# Side-chain changes in a minibinder against an FMN reductase

Our target was an NADPH-dependent FMN reductase from Actinomycetes, or possibly one domain of it.

Target sequence: MTNKPKIGIVLGSVREVRLGEQIAQWVLEHARARGDADYTIIDVKSFDLPLFTSQVPPMMANKQYDDPRVQAWSDAIDSQDGFVFVTSEYDHGIPGAFKNATDHLFSEFQNKTVGFVGYSGDGAIRAVEQWRTVLGSWSMHVVYPPVQLILVTDTTADMATFTPVDRRDVQLAETLDAVVASIAARQG

The site combined helices, loops and a little strand, and we began with a helical minibinder of 67 residues.

Starting binder: SSASELVEAFIDGLGPDLSEEDRADIRRLLREEYGVETPEDVVEFAVEQADRGLNPDALAAVREALR

Co-folded model of the target and the binder:
Amino acid sequence: MTNKPKIGIVLGSVREVRLGEQIAQWVLEHARARGDADYTIIDVKSFDLPLFTSQVPPMMANKQYDDPRVQAWSDAIDSQDGFVFVTSEYDHGIPGAFKNATDHLFSEFQNKTVGFVGYSGDGAIRAVEQWRTVLGSWSMHVVYPPVQLILVTDTTADMATFTPVDRRDVQLAETLDAVVASIAARQG
Amino acid sequence: SSASELVEAFIDGLGPDLSEEDRADIRRLLREEYGVETPEDVVEFAVEQADRGLNPDALAAVREALR
Repeated sequence: MTNKPKIGIVLGSVREVRLGEQIAQWVLEHARARGDADYTIIDVKSFDLPLFTSQVPPMMANKQYDDPRVQAWSDAIDSQDGFVFVTSEYDHGIPGAFKNATDHLFSEFQNKTVGFVGYSGDGAIRAVEQWRTVLGSWSMHVVYPPVQLILVTDTTADMATFTPVDRRDVQLAETLDAVVASIAARQG
Repeated sequence: SSASELVEAFIDGLGPDLSEEDRADIRRLLREEYGVETPEDVVEFAVEQADRGLNPDALAAVREALR
């Protein structure tokens, strides 16, 4: 029996009311309809992670952490074969809470595949580029293209409700195809 | 500056790498959904966005184009 890869849709926003939650749900629904992987949302907010202050560098932690919140986050990431990061952009950069979540870990991500769904005025292109630098240093396989969600076109006028233009479905399919293909190439 | 020129300045100020398809959608939505027709409409829209914390670089681009 062929095992499907496990792909985590990482929801990075920790705001009380989150556009990213609607976007992650949209990703999940389209991804699951494909039937090619076991897709789940991994919601950074749900782990209530502390600020990273450990004296032990994550590369030396061997996936073992004293704080059970960090351990739960580690276990969730470690169990995946690849990822889709749903990321916004704050002040042209990676959102602090999302960066903090990744600062806690290292080997859980190493050598795995990642694709991006970015959302902002221009689809979080600057934040996605910074993510590529960060995650590339861990030997992650970053796939292209990202999905670029544009707030003016892909939300209601009040920016509260995600309403993507039709072509985003095709763009998401391209990103998910690349993620699945990258995982398959490494698993043989 | 014409409304058309200010709309292009707004779009340029959203950021790099917008596809022509996205730019066309933004032009259409500004006209059809937001009723943006005059230079004053473009300015008001950009200010309302910035007041909500959205797209401050686009407001800056519109203001520069008005000089």

On the target, the site included a stretch from Ile150 to Met159, together with His92, Gly121, Asp122, Arg167 and Arg168. The structures and binding effects described here were all computed, not measured. Each variant was built on the best design so far, which we'll call the template.

## 1. Ile26→Arg

The Ile26→Arg variant was predicted to bind less tightly than the template. On the binder's second helix, Ile26 had rested against the target's Val152 and Thr153. A long, charged side chain probably suited that patch poorly, though the variant gave no reliable pose to inspect.

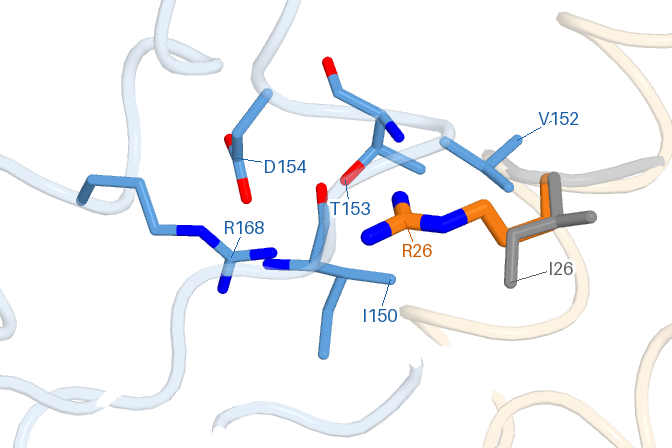
Ile26→Arg overlaid on the template's pose near target Ile150, Val152 and Thr153, with the old side chain gray, the new one orange and target residues blue. Throughout, dashed lines are the polar contacts of just the one model drawn; the discussion ignores those that don't recur across predictions.

## 2. Asp22→Trp

For Asp22→Trp, the prediction was weaker binding. Asp22 had formed salt bridges with target Arg167 and Arg168. The variant could not be placed with confidence, but a neutral tryptophan could hardly have replaced that charge pairing.

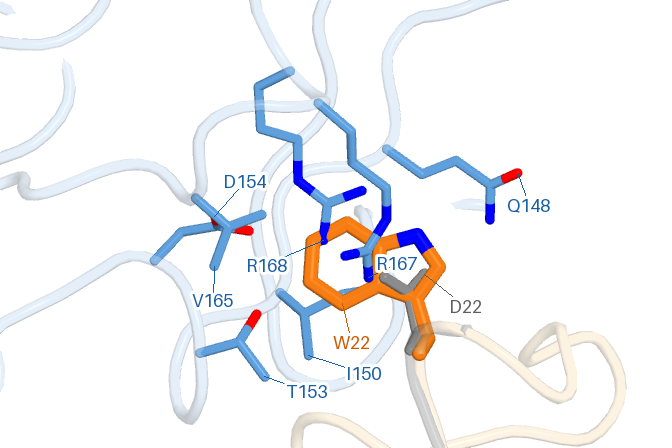
Asp22→Trp overlaid on the template's pose, near target Ile150, Arg167 and Arg168.

## 3. Glu21→His

With Glu21→His, predicted affinity declined from the template's. Glu21 had lain against target Arg167 and hydrogen-bonded to it through the backbone. The new pose was uncertain, so losing an acid beside that arginine was only a plausible explanation.

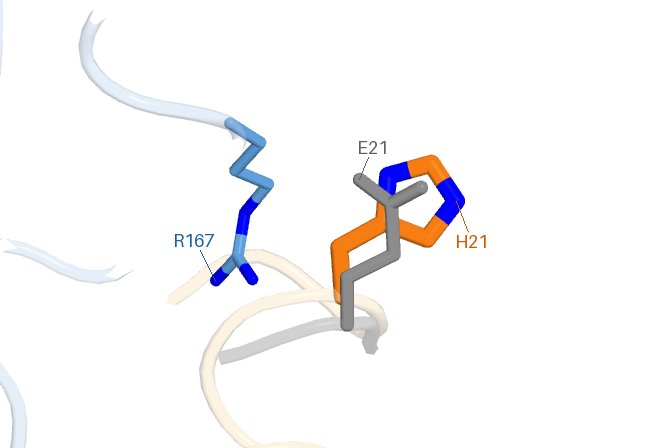
Glu21→His beside target Arg167.

## 4. Leu14→Tyr

With Leu14→Tyr included, the binder was expected to underperform the template. Leu14, on the first helix, had only grazed target Gly121 and Asp122. Perhaps the ring lacked room, but no dependable pose emerged to settle it.

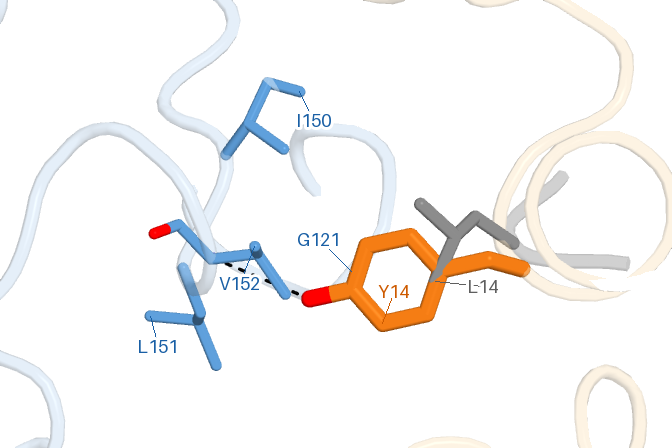
Leu14→Tyr near target Gly121, Ile150, Leu151 and Val152.

## 5. Leu18→Phe and Leu29→Trp

The variant carrying Leu18→Phe and Leu29→Trp was modelled as binding less tightly. Leu18, in a loop, had contacted target Asp122 and Ile150, while Leu29, on the second helix, had met Thr153. Either larger ring might have crowded the interface, but the pose was unresolved and their effects could not be separated.

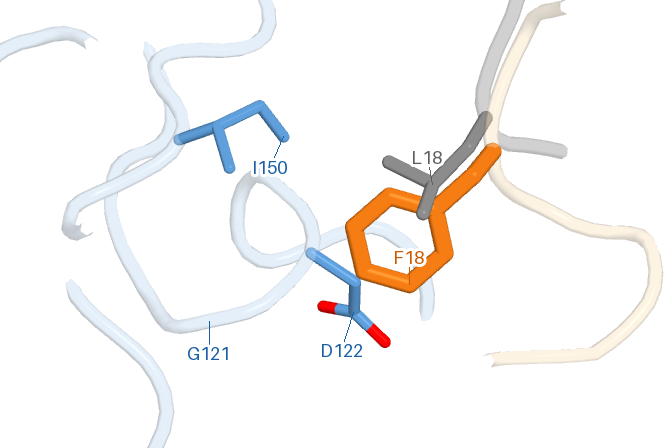
Leu18→Phe near target Gly121, Asp122 and Ile150.

## 6. Leu54→Ile

For Leu54→Ile, the computed call was essentially no difference. Both isomers touched target Met159 from a binder loop, so the contact there stayed hydrophobic. Binder Pro16 lost touch with target Ile125, and the starting design remained the template.

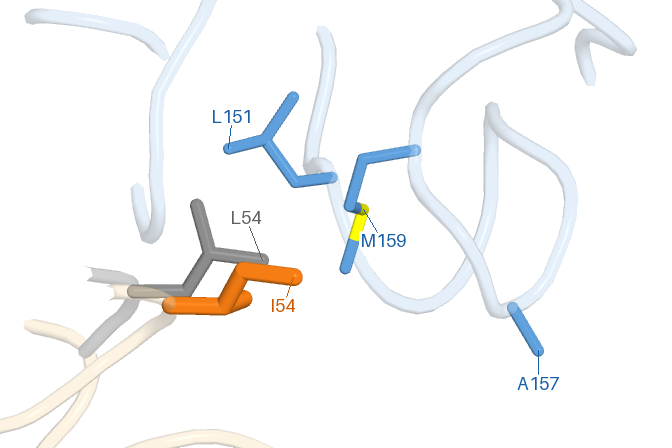
Leu54→Ile near target Leu151, Ala157 and Met159.

## 7. Leu29→Ala

Leu29→Ala improved predicted affinity and was carried forward. Where leucine had met target Thr153, alanine met Val152. Binder Asp25 now reached Thr153, Ile26 reached Ile150, and Tyr34 hydrogen-bonded to the backbone of target Ala157. In exchange, binder Arg52 lost its bond to that backbone, and Leu54 left target Met159. The smaller side chain may have let the second helix settle more snugly.

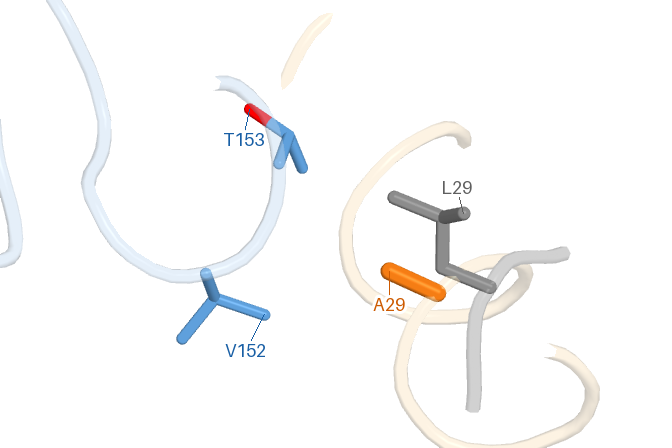
Leu29→Ala beside target Val152 and Thr153.

## 8. Leu18→Thr

A binder containing Leu18→Thr was expected to fall short of the template. Leucine's contacts with target Asp122 and Ile150 disappeared, although binder Asp22 picked up Ile150. Threonine was probably too short and polar to fill the same space.

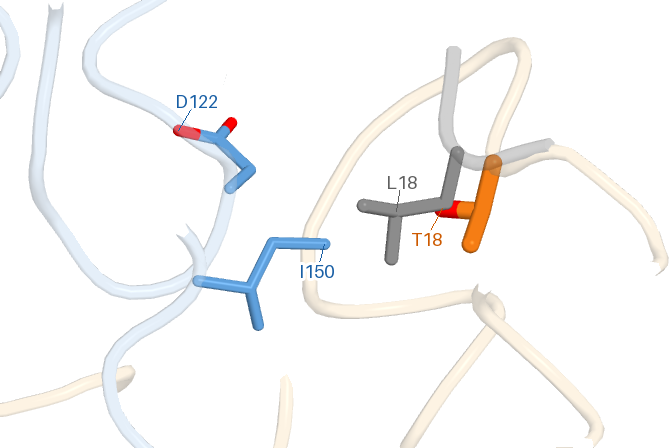
Leu18→Thr near target Asp122 and Ile150.

## 9. Gln49→His

The Gln49→His variant was predicted to bind about as tightly as the template. From the third helix, histidine leaned on target Met159, which glutamine had only brushed. The extra contact brought no evident benefit, and the change was not kept.

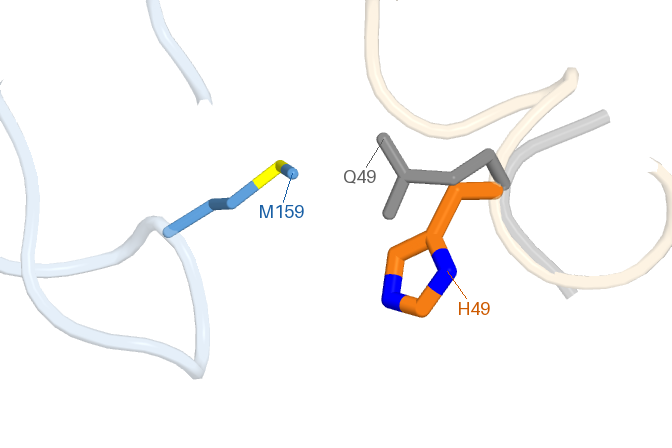
Gln49→His beside target Met159.

## 10. Glu33→Lys

For Glu33→Lys, the prediction was far better binding, and this variant became the template. Glu33, on the second helix, had scarcely reached target Ala157. Lysine lay against that residue and hydrogen-bonded to the backbone of Val152, Thr153 and Thr155, while binder Tyr34 gained contact with Val152.

Why might that have mattered so much? Backbone carbonyl oxygens carry partial negative charge and accept hydrogen bonds. Lysine's ammonium group could satisfy them, whereas glutamate's carboxylate had no hydrogen to donate.

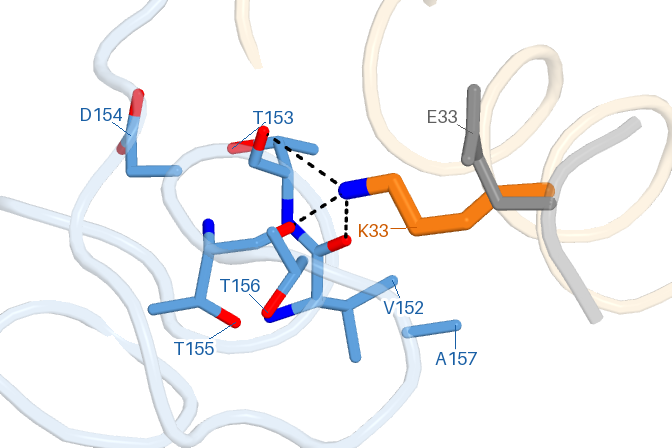
Glu33→Lys beside the target stretch from Val152 to Ala157.

## 11. Leu30→Tyr and Phe45→Ser

With Leu30→Tyr and Phe45→Ser, predicted affinity fell far below the template's. Both original residues had pressed on target Val152, from the second and third helices respectively. Tyrosine kept that contact and serine lost it. Binder Phe10 gained Val152, but other contacts went, including Tyr34's bond to target Ala157. Losing the phenylalanine or accommodating the tyrosine might have disturbed the helical bundle; neither was tested alone.

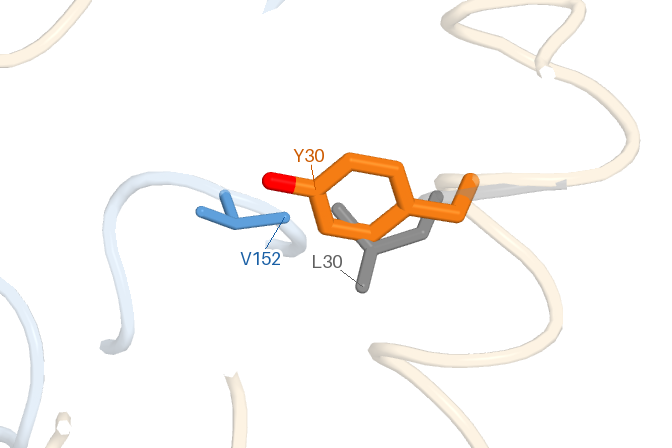
Leu30→Tyr beside target Val152.

## 12. Pro16→Tyr

With Pro16→Tyr in place, the binder was expected to track the template closely. The loop proline had touched target Ile125 and Arg126. Tyrosine kept Arg126 and traded Ile125 for a hydrogen bond to Glu129, apparently an even exchange, and proline stayed.

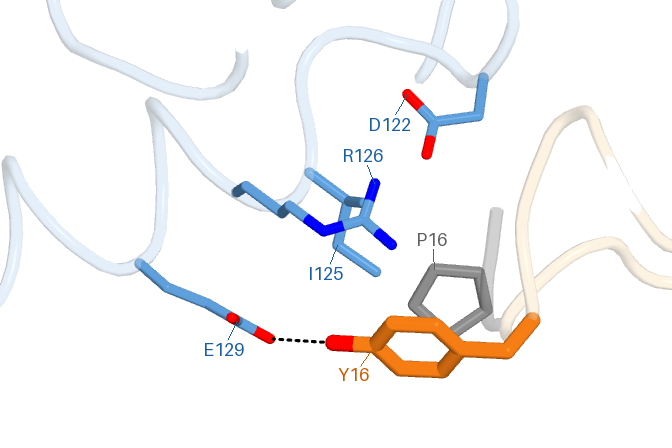
Pro16→Tyr near target Asp122, Ile125, Arg126 and Glu129.

## 13. Ile26→Val and Asn55→Phe

The variant combining Ile26→Val and Asn55→Phe was predicted to bind more tightly, and both changes entered the template. Valine only skimmed target Ile150 and Thr153, where isoleucine had sat firmly. In a binder loop, Asn55 had hardly met target Gly121, whereas phenylalanine spread across Gly121, Leu151, Val152 and Met159. Covering that largely nonpolar patch was a plausible source of the gain, but the result belonged to the pair.

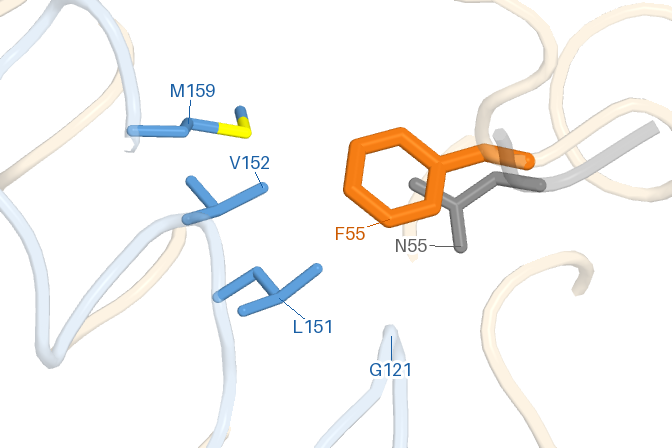
Asn55→Phe among target Gly121, Leu151, Val152 and Met159.

## 14. Asp57→Val

For Asp57→Val, the computed verdict was little difference, so the template stood. Asp57, on the fourth helix, had hydrogen-bonded to target His92, which valine merely brushed. That bond seemed to contribute little overall.

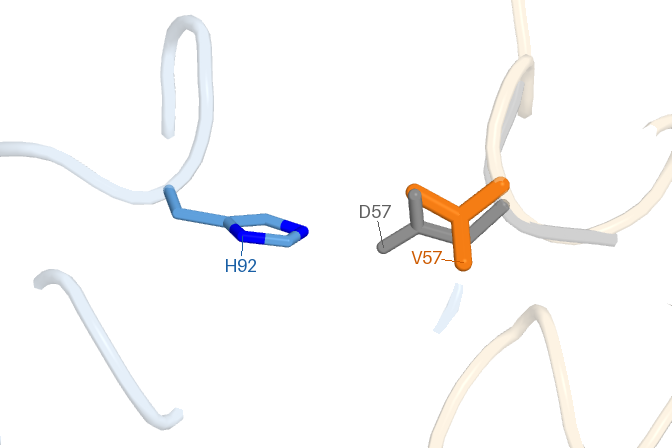
Asp57→Val beside target His92.

## 15. Lys33→Ser

Lys33→Ser lowered predicted affinity. The bonds to the target backbone at Val152, Thr153 and Thr155 vanished, leaving a glancing contact with Ala157. Serine could donate a hydrogen bond, but presumably lacked the necessary reach and charge. New contacts from binder Val26 and Tyr34 did not make up the loss.

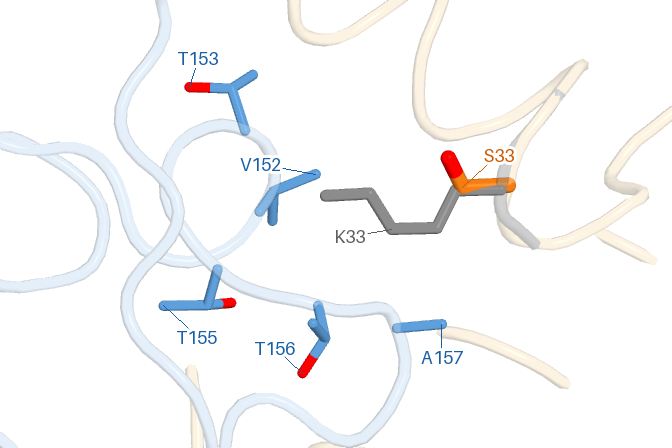
Lys33→Ser near target Val152, Thr153, Thr155 and Ala157.

## 16. Ala29→Gly

Carrying Ala29→Gly, the binder was expected to stay about level with the template. Contact with target Val152 became faint, suggesting that alanine's advantage over leucine had come mainly from its small size. Alanine was retained.

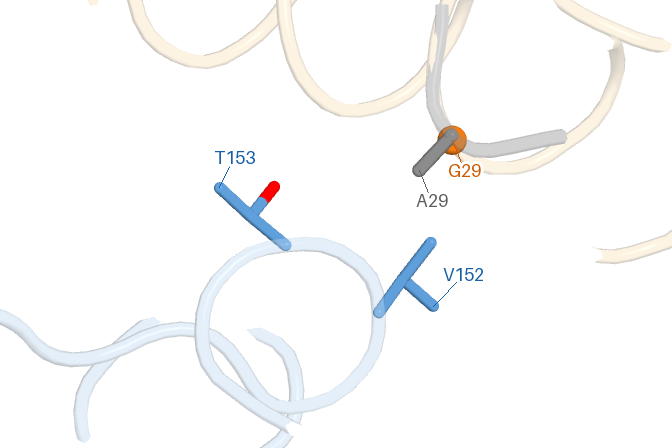
Ala29→Gly beside target Val152 and Thr153.

## 17. Leu14→Ser and Tyr34→Met

The variant with Leu14→Ser and Tyr34→Met was modelled as binding less tightly. Serine loosened the contact with target Gly121. Methionine, on the second helix, touched target Val152, Ala157 and Met159 but lacked tyrosine's bond to the Ala157 backbone. Binder Asp17 also came close to the like-charged target Asp122. Any of these effects could have contributed.

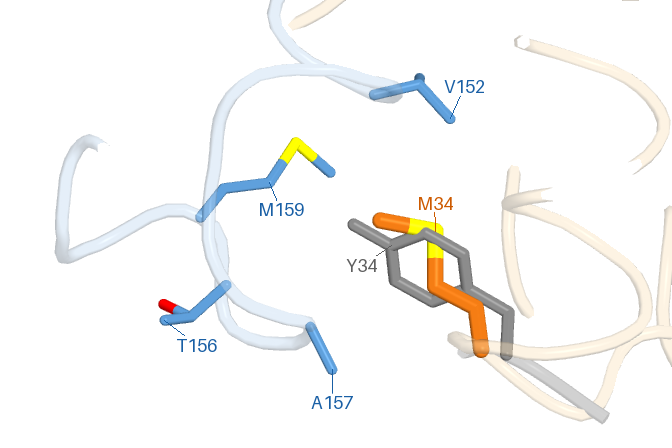
Tyr34→Met near target Val152, Thr156, Ala157 and Met159.

## What this target wanted

The best design was variant 13, carrying Ile26→Val, Leu29→Ala, Glu33→Lys and Asn55→Phe. It was predicted to bind far better than the start, with a confidently modelled interface.

Final binder: SSASELVEAFIDGLGPDLSEEDRADVRRALREKYGVETPEDVVEFAVEQADRGLFPDALAAVREALR

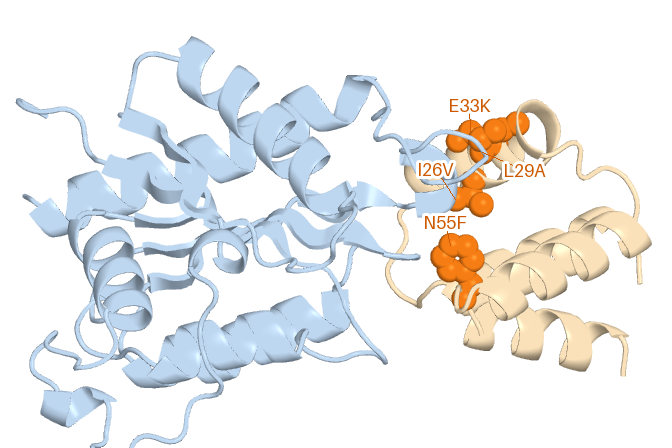
The final complex, with the target pale blue, the binder pale orange and side chains that differ from the start as orange spheres.

The predictions favored an interface carried mainly by the binder's second helix. Its acids at 21, 22 and 25 faced target Arg167, with Asp22 also reaching Arg168. Position 29 did best when small, lysine at 33 bonded to the target's backbone, and tyrosine at 34 added a bond to Ala157. Around that helix, the favored design kept leucines at 14 and 18 and placed phenylalanine at 55 on the target's nonpolar patch, a change tested only alongside valine at 26.

The changes tried at binder positions 16, 49, 54 and 57 made little predicted difference. The predictions argued against replacing the acids at 21 and 22, putting arginine at 26, tyrosine at 14 or threonine at 18, and leaving a short or acidic residue at 33. They also disfavored the paired changes at 18 and 29, at 14 and 34, and especially at Leu30 and Phe45, the hydrophobic pair that had rested on target Val152.